A binder for this site on the bacterial ribosomal silencing factor RsfS has to cover exposed aromatic and aliphatic side chains while accommodating the charged groups among them, which are costly to bury without a partner. The binder here was a nanobody. Its structures and all effects on binding were computed, so they are plausible estimates rather than measurements.

Target sequence: MSPQDLARYVAALAYEKKARDIVVLDVEALVRYCDSFVLCTASNPRQVRAIANHLLRELKGFEGLRRGSVEGLNTARWVLVDFGDIVVHVFDEEARVFYDLDGLWSDAPKVELGDLAALLPDRTPMTQAG

Starting nanobody: QVQLVESGGGPVEAGGSLRLSCAASGRYVRNYDIAWFRQAPGKEREFLSVLKAIDESTSIADSVKGRFTMSRDPAKITVYLQMNGLKPEDTAVYYCAAGFAFPVSGYDKPEYYDDWGQGTQVTVSS

Numbering is sequential along each chain and follows no antibody scheme. Each trial modified the template, meaning the best design up to that point.

## Trial 1: R30H + I54V

R30H in CDR1 and I54V in CDR2 were together predicted to strengthen binding, and both entered the template. Histidine kept the arginine's contact with target F98. The shorter valine stayed against target E71 and W78 but gave up G72, V79 and L80, while binder D55 picked up G72. Neither substitution could be credited separately.

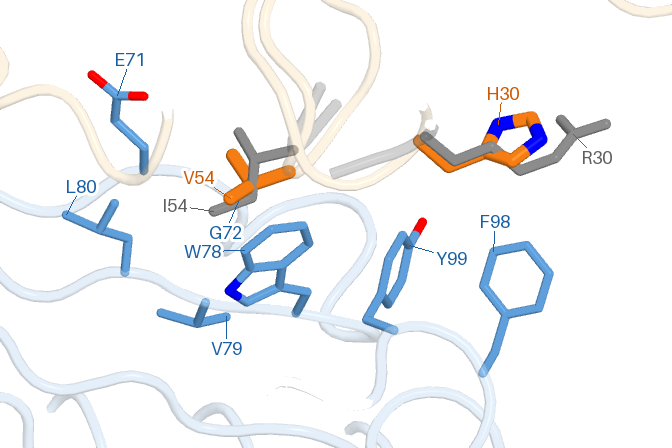
R30H and I54V near target E71, W78, L80 and F98, with old side chains gray, new ones orange and target residues blue. These views use one predicted model apiece and draw its polar contacts as dashes; some don't hold up in repeat predictions, and the text doesn't count them.

## Trial 2: V54W + Y112E

Predicted affinity was far lower with V54W + Y112E. Tryptophan reached target L80, but the neighboring binder residues K52, A53 and D55 lost their contacts with target E71, W78 and G72, respectively, suggesting crowding in CDR2. In CDR3, glutamate gave up the tyrosine's packing against target Y33 and only grazed target R32. Either change could have been responsible.

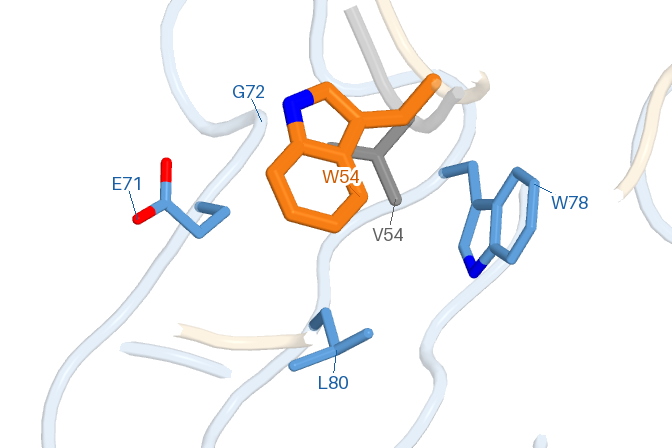
V54W beside target E71, G72, W78 and L80.

## Trial 3: Y32F

Y32F in CDR1 left predicted binding about the same and was not kept. Without its hydroxyl, the ring settled against target L104, which tyrosine had only brushed, but the closer contact brought no evident benefit.

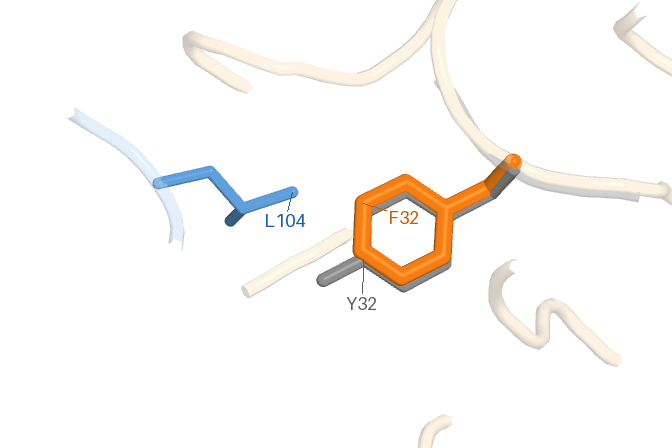
Y32F beside target L104.

## Trial 4: A53L + F100N

The A53L + F100N variant was predicted to bind far more weakly. In CDR3, F100 had nestled among target F37, W78, H89, L101, L104 and W105, whereas asparagine reached only W105. A small polar amide probably suited that largely hydrophobic patch poorly. However, leucine at binder position 53 also lost alanine's contact with target W78, so the cause was not isolated.

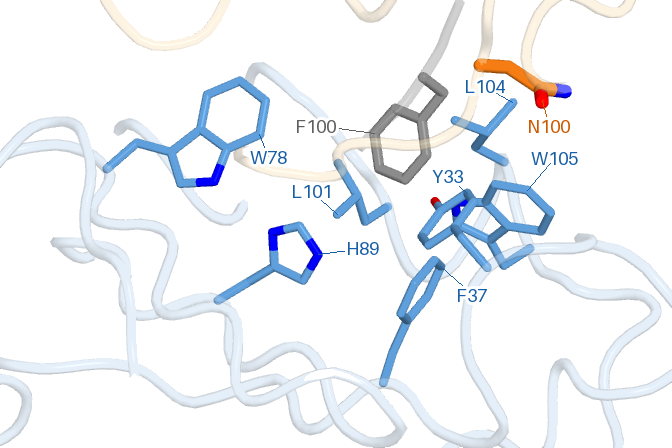
F100N among target F37, W78, H89, L101, L104 and W105.

## Trial 5: Y32R

Y32R made little difference to predicted affinity, and the template stayed. The arginine found no stable partner. Binder N31 gained contacts with target W78 and L101 while binder F100 lost target F37 and H89, changes that may have offset each other.

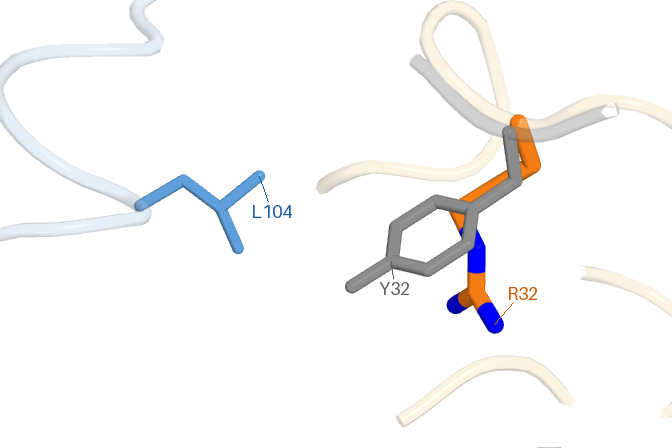
Y32R shown with target L104.

## Trial 6: H30V

H30V was predicted to weaken binding greatly. Histidine had rested against target F98, but valine made no lasting contact, and the nanobody adopted a different pose. The short, branched side chain may have lacked the reach for a contact that helped orient the binder.

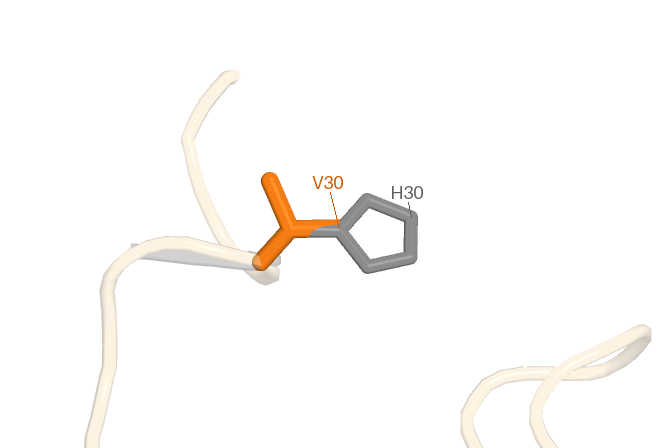
H30V, with the old binder laid onto the new pose and no target residue near enough to draw.

## Trial 7: Y28L

With Y28L in CDR1, predicted affinity was much lower. Leucine still lay against target D100 and L104, but tyrosine's hydrogen bonds to D100 and the L104 backbone were gone. Packing alone was apparently no substitute for those polar interactions.

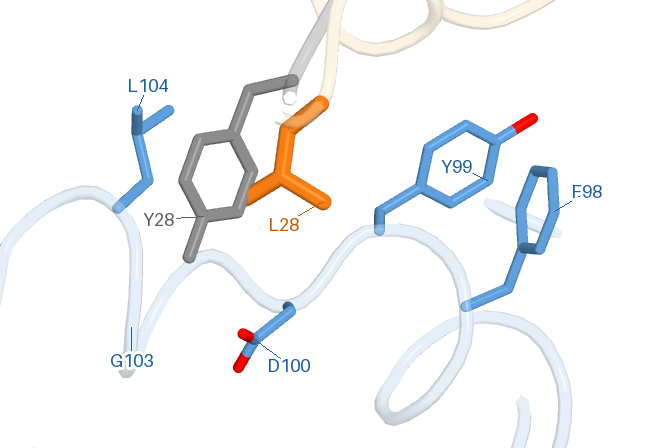
Y28L near target D100, G103 and L104.

## Trial 8: K52R

The K52R variant was predicted to bind about as well as the template, so lysine stayed in CDR2. Both side chains formed a salt bridge with target E71, suggesting that the positive charge mattered more than the group carrying it.

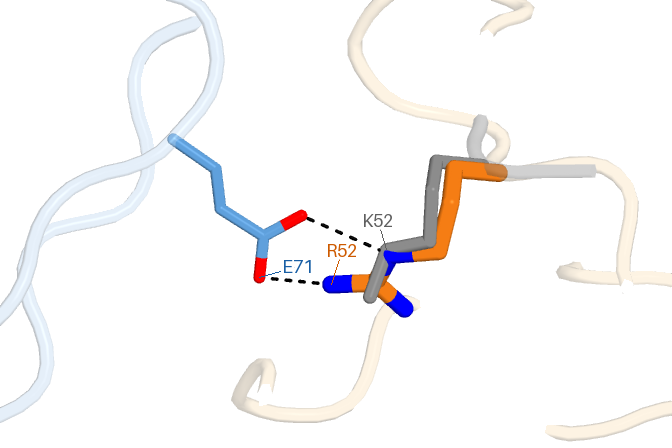
K52R beside target E71.

## Trial 9: H30Y

Predicted binding was essentially unchanged by H30Y, which was not carried forward. Tyrosine leaned on target F98, as histidine and arginine had. All three offer a flat group with more reach than valine, which may explain why they held the contact.

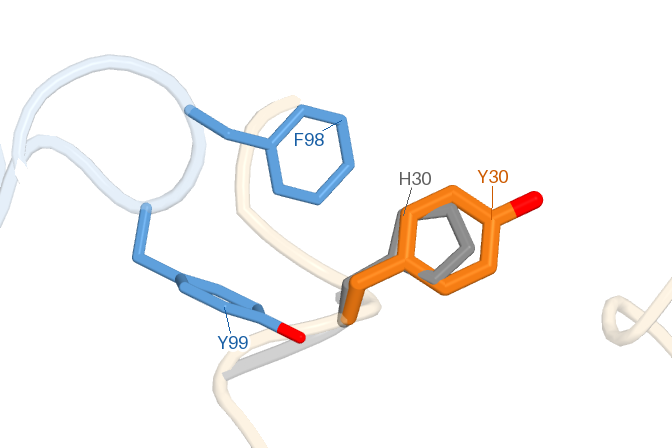
H30Y near target F98 and Y99.

## Trial 10: Y28D + Y32F

Combining Y28D with Y32F gave a design predicted to bind worse. Aspartate touched target L104 but lost the tyrosine's hydrogen bonds, and its charge was probably unwelcome near target D100. Binder F32 had no stable contact this time. Since Y32F alone had been neutral, Y28D was the likelier cause.

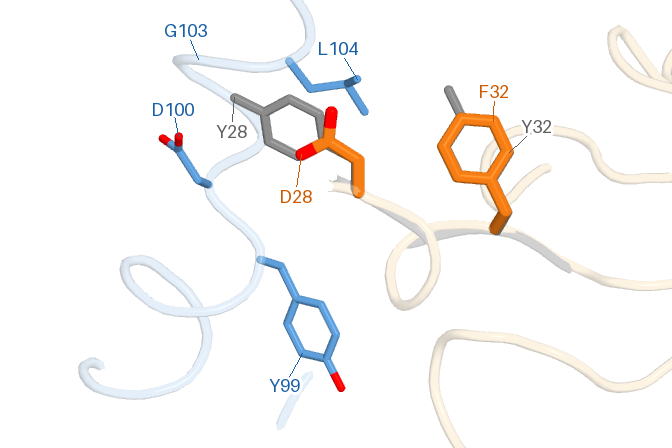
Y28D and Y32F near target Y99, D100, G103 and L104.

## Trial 11: V54T + S105R

The V54T + S105R variant was predicted to bind more tightly and became the template. Serine in CDR3 had had no consistent partner, whereas arginine formed a salt bridge with target D82 and hydrogen bonds to the backbone of Y33 and G84, despite approaching the positively charged target R66. Threonine kept target W78 but lost E71. The arginine's polar network was the more obvious explanation, although neither substitution was tested alone.

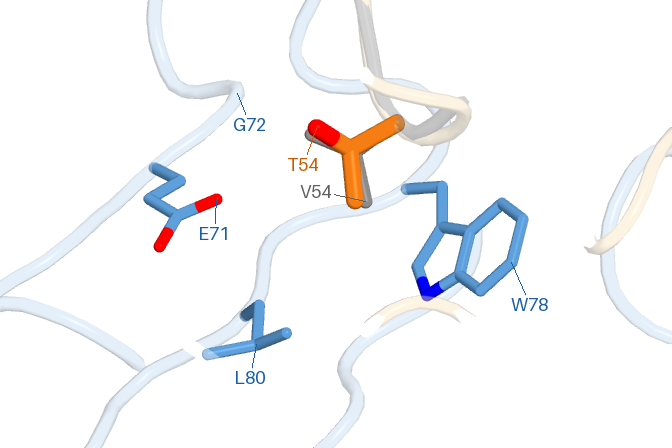
V54T near target E71, G72, W78 and L80.

## Trial 12: D55L + P103K

D55L + P103K lowered predicted affinity. The CDR3 proline had fitted against target Y33, L80, D82 and V87. Lysine retained only Y33, adding a hydrogen bond to its backbone, while leucine in CDR2 lost aspartate's contact with target G72. Binder F100 and F102 also lost target W78 and Y33, respectively, so removing the rigid proline may have unsettled the loop.

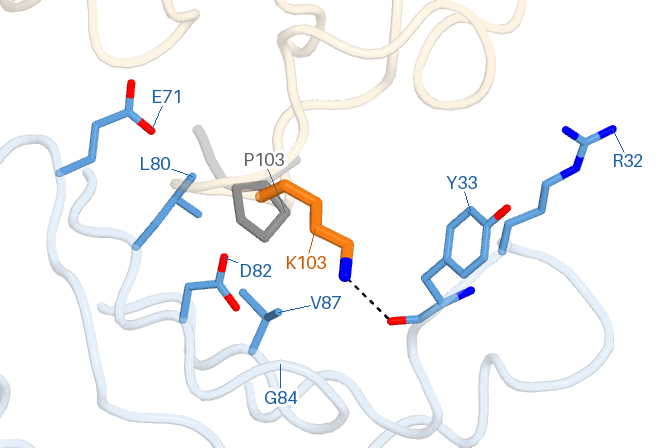
P103K near target Y33, L80, D82 and V87.

## Trial 13: N31L + F100Y

Weaker binding was predicted for N31L + F100Y. In CDR1, leucine touched target W78, Y99 and L101 but could not replace asparagine's hydrogen bond to the Y99 backbone. Tyrosine kept only target L104 from the phenylalanine's patch, perhaps because its hydroxyl was hard to accommodate. The two effects could not be separated.

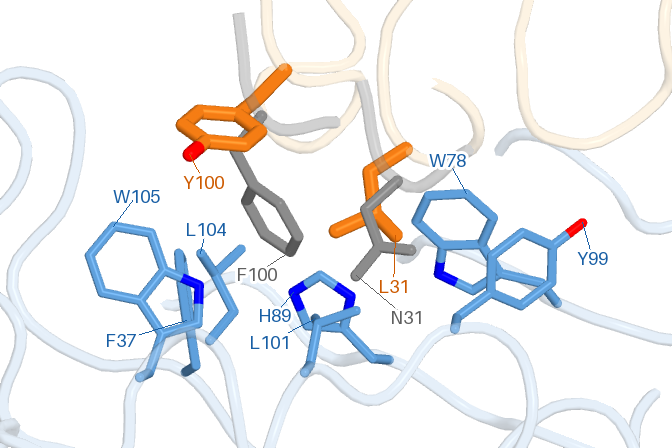
N31L and F100Y among target F37, W78, H89, Y99, L101, L104 and W105.

## Trial 14: Y32L

Y32L raised predicted affinity and joined the template. Tyrosine had only skimmed target L104, and leucine made no persistent contact. Binder R27 also lost a salt bridge with target D100, and binder N31 and F100 lost target L104 and F37, respectively. The contacts did not explain the gain.

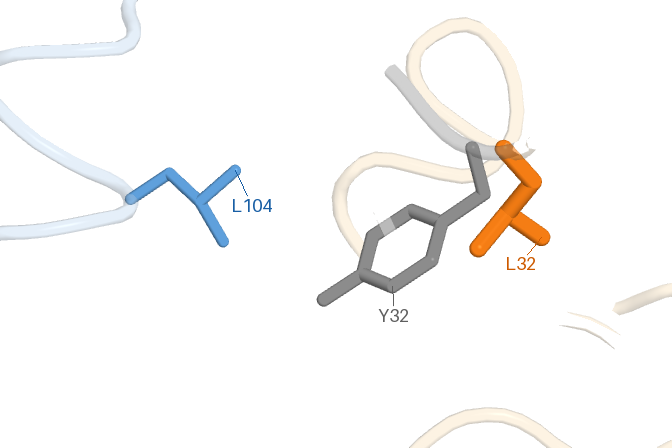
Y32L shown with target L104.

## Trial 15: P103N

The nanobody carrying P103N was predicted to bind more weakly. Proline had sat against target Y33, L80 and D82, while asparagine merely grazed the last two. Nearby, binder V104 lost its backbone hydrogen bond to target E71, and binder R105 lost its bond to the target Y33 backbone. As with lysine, this suggested that proline both supplied packing and positioned its neighbors.

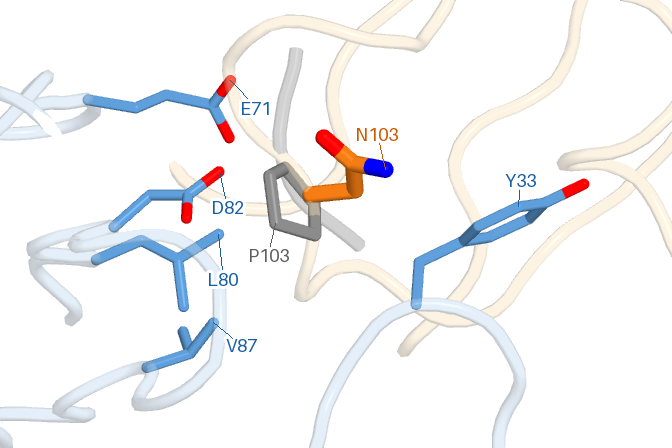
P103N near target Y33, E71, L80, D82 and V87.

## Trial 16: H30G

H30G sharply lowered predicted affinity. Glycine lost target F98 and scarcely reached Y99. The pose shifted, with binder P103 losing target L80 and D82 and binder V104 losing its hydrogen bond to target E71. Like the valine result, this pointed to position 30 helping to orient the whole nanobody.

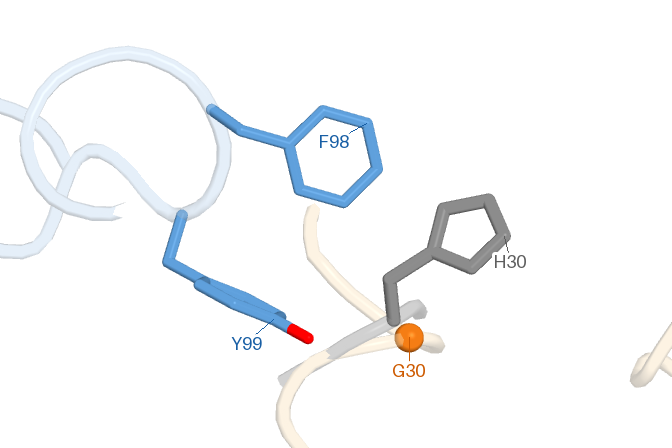
H30G shown with target F98 and Y99.

## The resulting design

The best design came from trial 14 and carried R30H + Y32L + I54T + S105R. It was predicted to bind far better than the starting nanobody, and its interface was modelled with confidence.

Final sequence: QVQLVESGGGPVEAGGSLRLSCAASGRYVHNLDIAWFRQAPGKEREFLSVLKATDESTSIADSVKGRFTMSRDPAKITVYLQMNGLKPEDTAVYYCAAGFAFPVRGYDKPEYYDDWGQGTQVTVSS

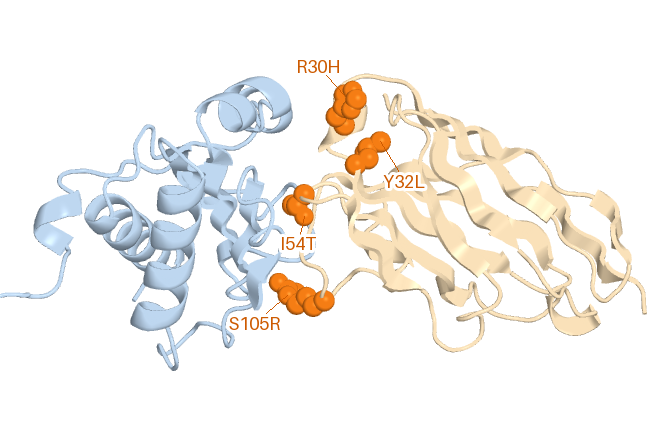
The final complex, with the target pale blue, the binder pale orange and side chains that differ from the start as orange spheres.

In CDR1, the predictions favored a hydrogen-bonding tyrosine at position 28, facing target D100 and L104, and a side chain at 30 able to reach target F98, such as histidine or tyrosine. Leucine was preferred at 32 for unclear reasons. In CDR2, lysine or arginine at 52 paired with target E71, and the favored designs placed small residues at 53 and 54 against target W78.

In CDR3, the predictions favored proline at 103 against target Y33, L80 and D82. Paired substitutions gave less direct support for arginine at 105 beside target D82, for the CDR1 hydrogen bond from N31 to target Y99, and for phenylalanine at 100, although in the final model that ring retained only target L104. The changes to avoid were leucine or aspartate at binder position 28, valine or glycine at 30 and replacement of P103, along with, less certainly, bulk at 53 or 54 and added polarity at 100.